Q: How can a small protein grip a site where greasy side chains lie among charges and exposed backbone? The target is a cupin domain-containing protein from Microbacterium, possibly just one domain of it.

Target sequence: MTPDSPSARALHWRRALHLEPLPVESGWWAPRSRSDLPVTEGEDTLAAHNSIYYLLDAERPVNYWHRLASDDIHVLIEGGPVEYLLATDAGTIERHVLGTDLDAGEQPMVVCPAGTTKALRLMDPRGYALIGSVVTPGWAPDRVGFVAPTIPDEHRPVWLEPGTIAALTSPDTV

Starting minibinder, 74 residues: MSREWRGTPEDRAEFRRLLREVARGPQTDELLERLMAAMDRLPNPRNVKNPEARRALAIHLARAGDWDAWLRSR

Backbone model:
């Protein structure tokens, strides 16, 4: 059997998992689980976790800059690789690659700590990536923001090409 | 305000009230915009200005607040 093209695999998953377009952040998603175990954070009661299926493909190859108040654990299910840019409170920016080629420095799991501003993009824009995402404590509508990071020029790493932050900023937030 | 994205208790309560209203009732353009205006008052800015994107986000946020209903319907 000839392997399916990336676009055929992406379309298969969008249909099989009933994925929907994700507003602002882009990509395709569907909810997968929500924990019945409650946790308390300040005055808030939250699920211990919730999780989604998340897909990037040629139509939606970027997960635009966003920030969650919870840890976000991403596990590659199929496809990739995916570039992650994580901007810390200290004004630094880190690069990680979600993928299965360990010799190339890829990792099949990327952990995005709470408060980190992150964006993702397919490394092959004609490829795809199906990702399991677990957010703990559980996601809530007032625990997300869509602000692109500010990286001072003196802290900008050499590998970060000019215009990258803008390219990963949602057109809906301008 | 590093990790302070919660806003005032009054702003948060109004946002959560409107989320429940959008989830329960007819999602008129007026109600969706009231929700988005309440979201704009929270300190972690969302800066969503495109009207169709604002409407889509409002519907998404309200539906995500009832994950159990969505999971049952899959």
């Amino acid at each position: 059997m000839t392997p399916d093209s990336p676009s055929a695999r992406a379309l298969h998953w969008r249909r099989a998992l009933h994925l929907e377009p994700l507003p602002v952040e882009s990509g395709w998603w569907a909810p997968r689980s929500r924990s019945d175990l409650p946790v308390t954070e300040g005055e808030d009661t939250l699920a211990a976790h919730n999780s989604i299926y998340y897909l990037l493909d040629a139509e939606r190859p970027v997960n635009y800059w966003h920030r969650l108040a919870s840890d976000d654990i991403h596990v590659l299910i199929e496809g990739g690789p995916v570039e992650y840019l994580l901007a810390t409170d200290a004004g630094t920016i880190e690069r990680h690659v979600l993928g299965t080629d360990l010799d190339a420095g890829e990792q099949p799991m990327v952990v995005c700590p709470a408060g980190t501003t992150k964006a993702l993009r397919l490394m092959d824009p004609r490829g795809y990536a199906l990702i399991g995402s677990v957010v703990t404590p559980g996601w809530a509508p007032d625990r997300v923001g869509f602000v692109a990071p500010t990286i001072p020029d003196e802290h900008r790493p050499v590998w970060l090409e000019p215009g990258t932050i803008a390219a990963l900023t949602s057109p809906d937030t301008v | 305000m590093s990790r302070e994205w919660r806003g005032t208790p009054e702003d948060r309560a109004e946002f959560r009230r409107l989320l429940r209203e959008v989830a329960r009732g007819p999602q008129t353009d007026e109600l969706l915009e009231r929700l988005m205006a309440a979201m704009d008052r929270l300190p972690n800015p969302r800066n969503v200005k495109n009207p169709e994107a604002r409407r889509a986000l409002a519907i998404h946020l309200a539906r995500a607040g009832d994950w159990d209903a969505w999971l049952r319907s899959r």

A: It has to cover the nonpolar patches without stranding polar groups. Every structure and binding outcome here is a computed prediction, not a laboratory measurement. Each round mutates the incumbent, meaning the best design so far.

Q: The first round combines P45->N, K49->N and A64->Y. Is this variant predicted to bind more tightly than the starting design?

A: No, about as tightly, so the start remains the incumbent. Binder loop position 45 gives up target V147 and only grazes V144 to F146. N49 keeps the backbone hydrogen bond to target D172 and adds V174, while Y64, in helix 3, reaches target W29 as well as W139. Binder R12 loses its salt bridge to target D44 and R6 gains one to D142. Gains and losses may cancel.

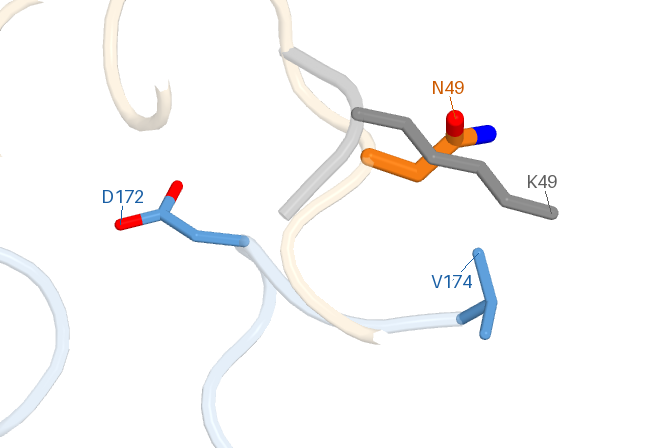
K49->N beside target D172 and V174, with the old side chain gray, the new one orange and target residues blue. Here and below, any dashes link polar atoms that lie close in one sampled model; only those that persist from model to model count as bonds in the text.

Q: How does L57->K fare against the incumbent in the predictions?

A: Far worse. The leucine, in helix 3, rests against target V24 and F146. Lysine keeps both, and adds a hydrogen bond to the target's P23 backbone and a salt bridge to E25. These probably cannot repay the cost of taking a charge out of water and into a greasy patch.

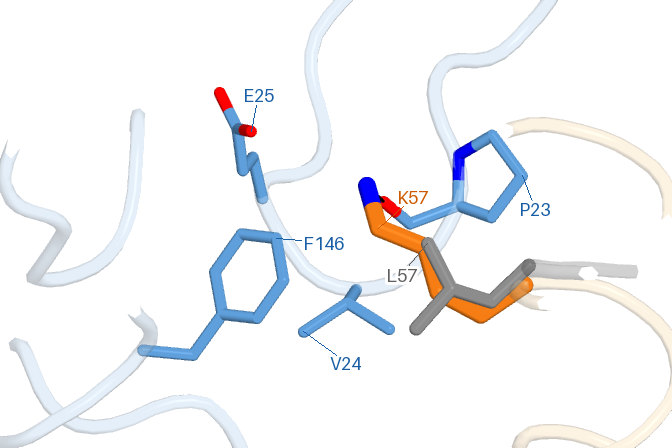
L57->K with target P23, V24, E25 and F146.

Q: Does A64->T lose or gain predicted affinity?

A: Neither. Alanine touches target W139; threonine also hydrogen-bonds to it and reaches W29. The extra contacts bring no evident benefit, and alanine stays.

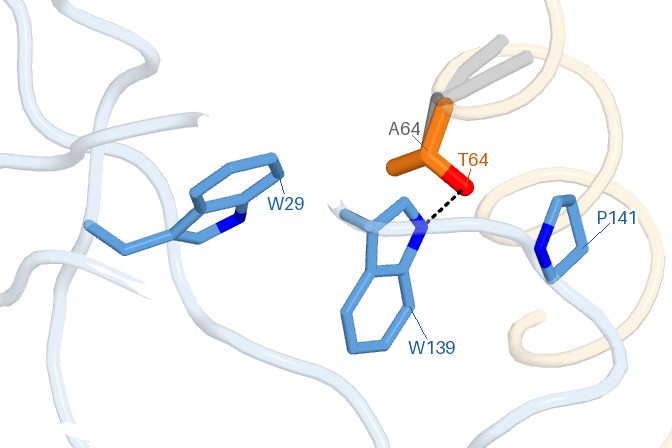
A64->T with target W29, W139 and P141.

Q: Do K49->L, H60->V and W70->I together tighten modelled binding?

A: No, it is predicted to be far weaker, and the binder cannot be placed reliably. In the incumbent, K49 bonds through its backbone to target D172, H60 lies against L22, P23 and W29, and W70, in helix 4, covers P31. Losing the broad rings may matter, but no single mutation can be blamed.

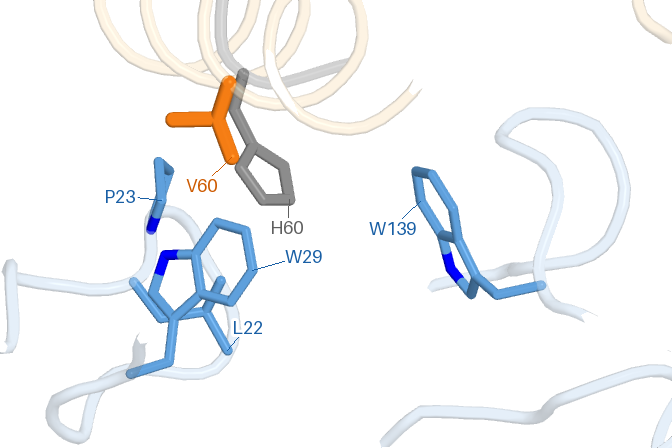
H60->V with target L22, P23, W29 and W139.

Q: How is the combination of R6->F, E14->R and N47->P expected to fare?

A: Better, and it becomes the incumbent. R6, in the binder's first loop, has no steady partner, whereas phenylalanine lies against target A69 and R143. Position 14, in helix 1, makes no lasting contact either way. N47 leans on target T173, while proline only brushes D172 and T173. The new ring contact is a plausible cause, but this round cannot separate the mutations.

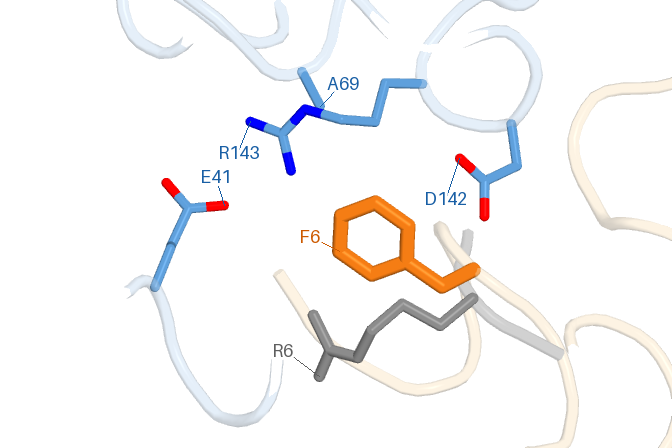
R6->F with target E41, A69, D142 and R143.

Q: Does P45->L lose or gain affinity in the model?

A: It gains predicted affinity and is carried forward. Proline now hardly reaches target F146, but leucine settles against it. Binder R46 lets go of F146, while binder N44 forms hydrogen bonds to the backbone of target D142, V144 and F146. Better nonpolar cover and a loop freed from proline's constraint may both contribute.

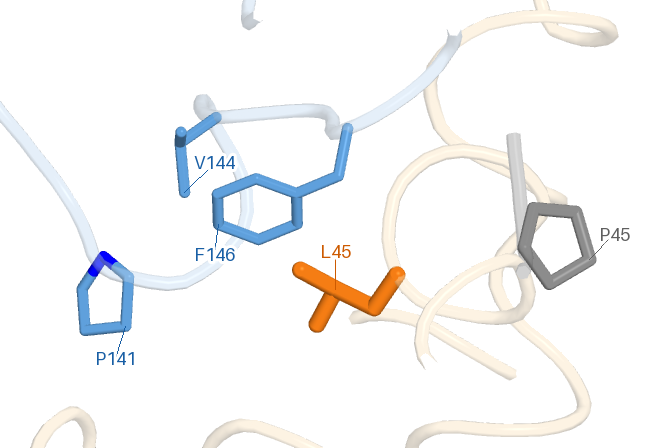
P45->L with target P141, V144 and F146, the old binder laid onto the new pose.

Q: Is the R12->Y variant predicted to bind more tightly than the incumbent?

A: No, less tightly. This helix 1 arginine forms salt bridges with target D44 and D142, despite the like charge of R143 nearby. Tyrosine touches and hydrogen-bonds to D142 but cannot pair charges, and binder F6 slips off target A69 and R143. The acidic patch seems to prefer a positive partner.

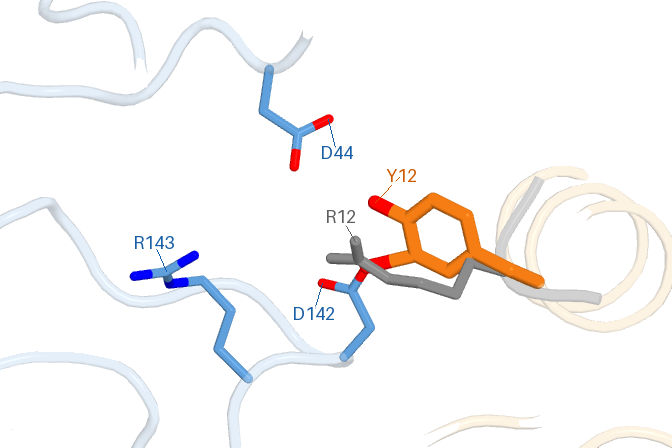
R12->Y with target D44, D142 and R143.

Q: How does L57->Y fare in the predictions?

A: About equally, so leucine stays. Tyrosine holds target V24 and F146 and adds P23, while binder H60 loses target L22. Lysine reaches those same residues, which suggests that the earlier trouble is charge rather than size.

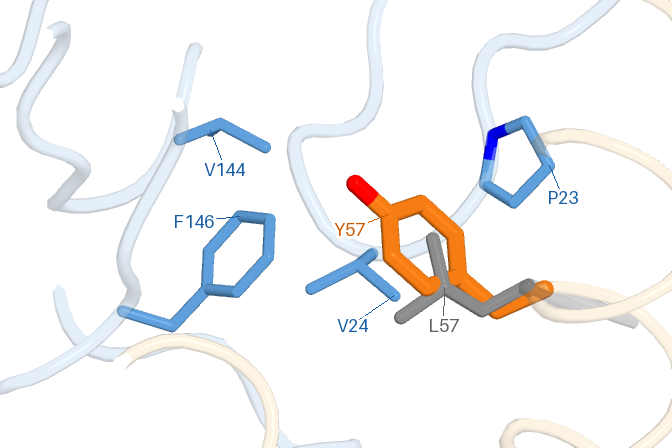
L57->Y with target P23, V24, V144 and F146.

Q: Does the binder's N44->Q lose or gain computed affinity?

A: Neither, and asparagine stays. Glutamine preserves the hydrogen bonds to the backbone of target D142 and F146, but trades the one to V144 for simple contact with V144 and G145. Either amide appears to suit this exposed backbone.

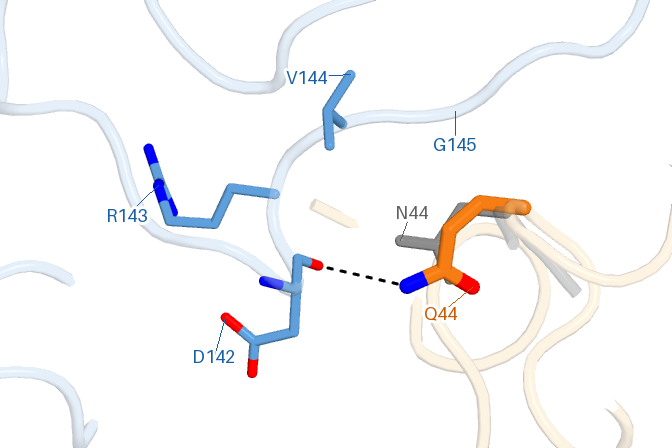
N44->Q with target D142, R143, V144 and G145.

Q: Does L19->I make predicted binding tighter?

A: No, it is just as tight, and leucine stays. Both side chains reach from helix 1 to target P141, whose nonpolar ring seems indifferent to where they branch.

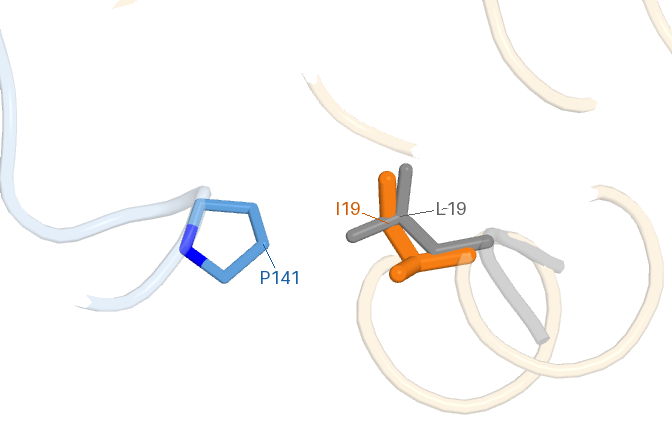
L19->I with target P141.

Q: How is V48->Y expected to fare?

A: Worse. This loop valine nestles against target V24 and F146. Tyrosine keeps V24 but leaves F146 for D172 and T173. Backbone hydrogen bonds disappear between binder N44 and target F146, and from binder K49 and N50 to target D172. The large ring probably pushes the loop out of position.

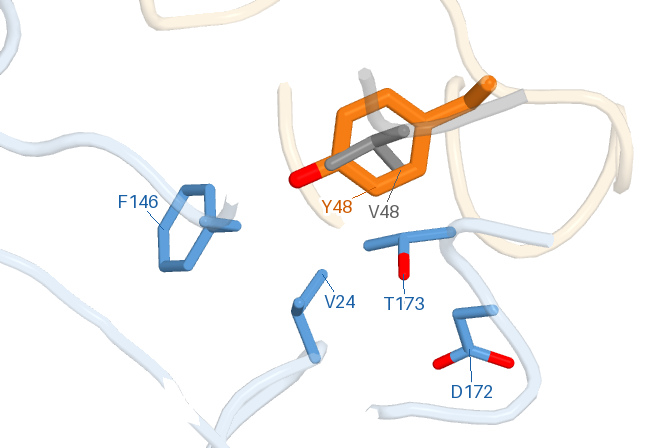
V48->Y with target V24, F146, D172 and T173.

Q: Does F15->I lose or gain predicted affinity?

A: It loses a great deal. Phenylalanine extends from helix 1 onto target P141 and D142, whereas isoleucine makes no lasting contact. Binder N44 also loses its bonds to the target's D142 and V144 backbone, and a new backbone bond from binder R46 to F146 evidently fails to compensate. The ring's reach and flat face seem to matter more than greasiness alone.

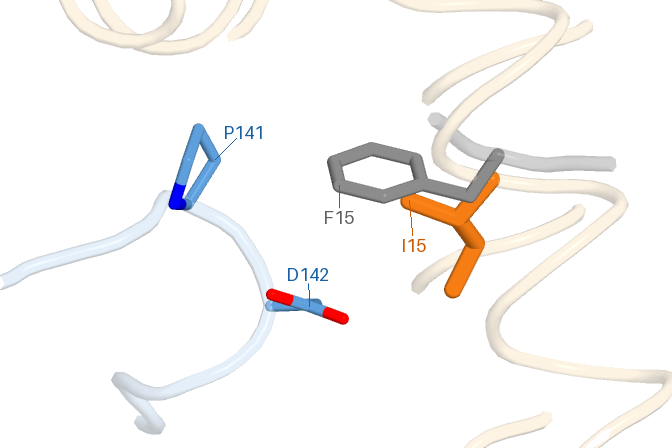
F15->I with target P141 and D142.

Q: Is M1->L modelled as binding more tightly?

A: No, about as tightly, so methionine stays. At the chain's tip it touches target G115, while leucine merely skims E41, A69, D142 and R143. This end probably contributes little grip.

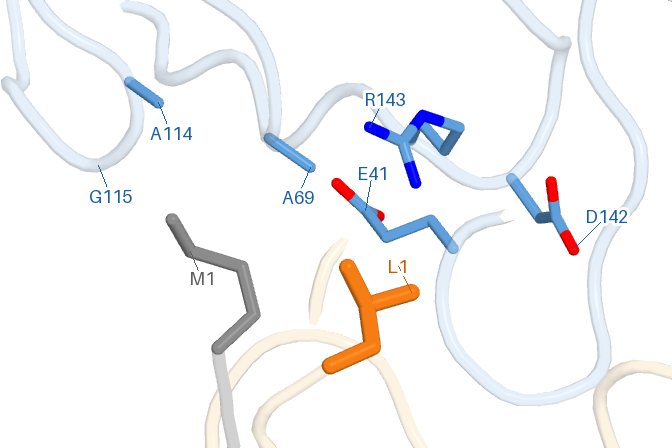
M1->L with target E41, A69, A114, G115, D142 and R143.

Q: How do F6->L, D11->A and P47->N fare together in the predictions?

A: About equally, and none is kept. Leucine retains target R143 but loses A69, and position 11, in helix 1, has no steady partner in either form. P47, which now rests on target F146, gives way to an asparagine that bonds to the F146 backbone and touches T173. Binder R3 gains a salt bridge to target E41, so offsetting effects are possible.

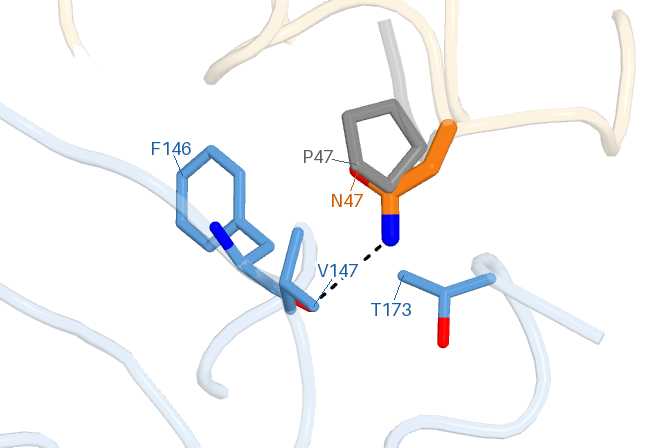
P47->N in the combined variant, with target F146, V147 and T173.

Q: Does P47->N alone lose or gain predicted affinity?

A: Neither, so proline stays. Nonpolar contact with target F146 is again exchanged for a hydrogen bond to its backbone. This hints that proline is not what drives the earlier three-mutation gain, although the loop has changed since.

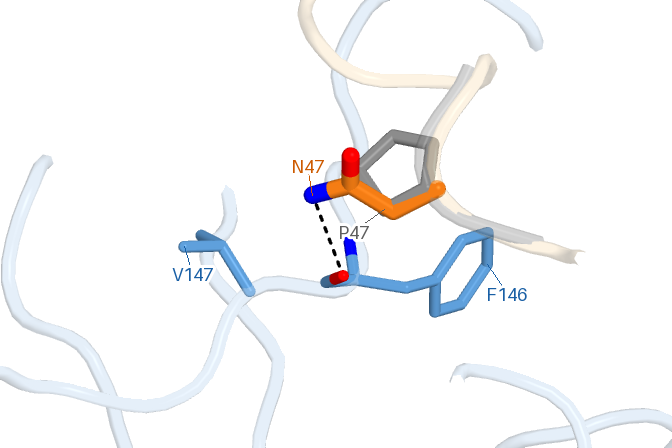
P47->N alone, with target F146 and V147.

Q: Is L45->F expected to bind more tightly than the incumbent?

A: No, just as tightly, and leucine stays. Phenylalanine keeps target F146 and spreads onto D142 and V144. Leucine apparently supplies enough nonpolar cover already.

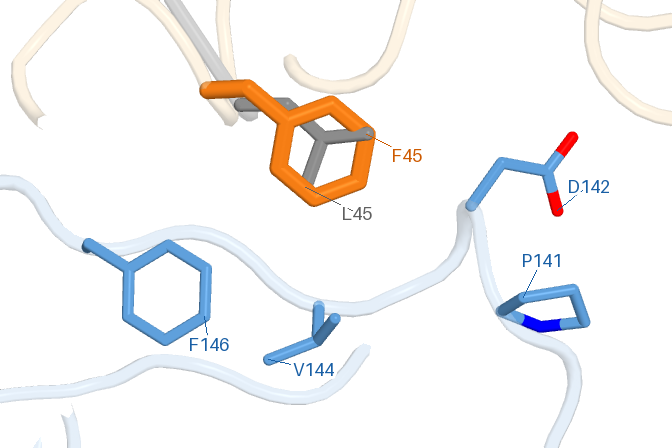
L45->F with target P141, D142, V144 and F146.

Q: How does P9->S fare in the model?

A: About equally, so proline stays. In helix 1 it just brushes target E43, to which serine donates a hydrogen bond. Such a bond at the interface's edge may be worth little more than the bonds to water it replaces.

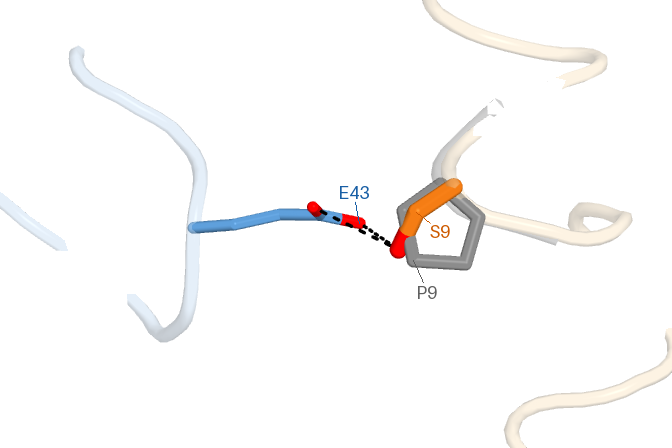
P9->S with target E43.

Q: Does W5->F lose or gain predicted affinity?

A: It gains, and becomes the incumbent. Tryptophan, in the first loop, lies against target R67, L68, R143 and V144. Phenylalanine keeps R67 but shifts to G145 and V147, while binder F6 gains target R67 and L68, and binder M1 reaches R143. The smaller ring seems to let the neighbouring phenylalanines share the surface.

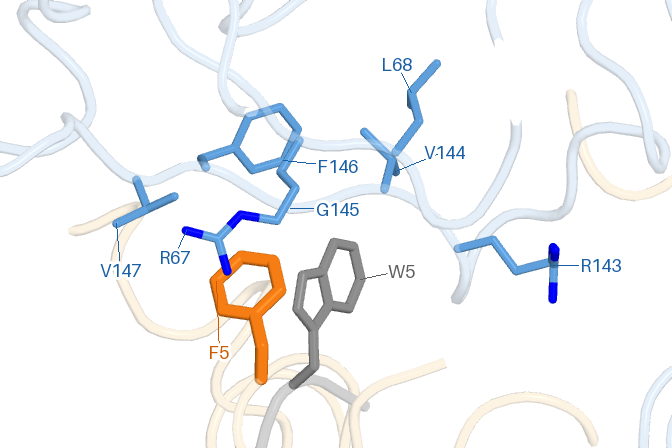
W5->F with target R67, L68, R143, V144, G145, F146 and V147.

Q: Which design is best overall?

A: The one carrying W5->F, R6->F, E14->R, P45->L and N47->P. It is predicted to bind far better than the start, with a confidently modelled interface.

Final sequence: MSREFFGTPEDRARFRRLLREVARGPQTDELLERLMAAMDRLPNLRPVKNPEARRALAIHLARAGDWDAWLRSR

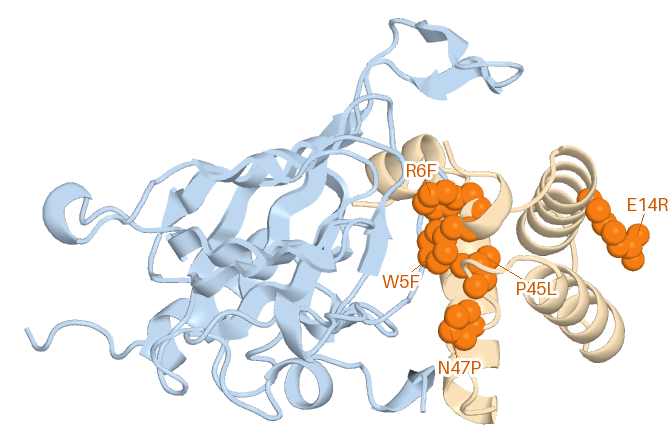
The final complex, with the target pale blue, the binder pale orange and side chains that differ from the start as orange spheres.

Q: What does this target want from a binder?

A: The predictions favor nonpolar cover along the target's P141 to V147 loop and the surfaces beside it. That means phenylalanine at binder 15 against target P141, and phenylalanines at binder 5 and 6 around target R67 to A69, though the case for F6 is less direct. Near target F146, they favor leucine or phenylalanine at binder 45, compact valine at 48, and uncharged leucine or tyrosine at 57.

Among polar contacts, they favor arginine at binder 12 facing target D44 and D142, and a binder loop whose amide at 44 and backbone at 49 and 50 can bond to the target's backbone. Binder H60, W67, W70 and L71 cover the region from target L22 to R34, and the final design adds to that the salt bridges of R63 and D68, but none of these is tested alone.

The changes to avoid are lysine at binder 57, a bulky ring at 48, isoleucine at 15, loss of the charge at 12, and the combination of K49->L, H60->V and W70->I. Extra hydrogen bonds from binder 9, 47 or 64 bring no predicted gain.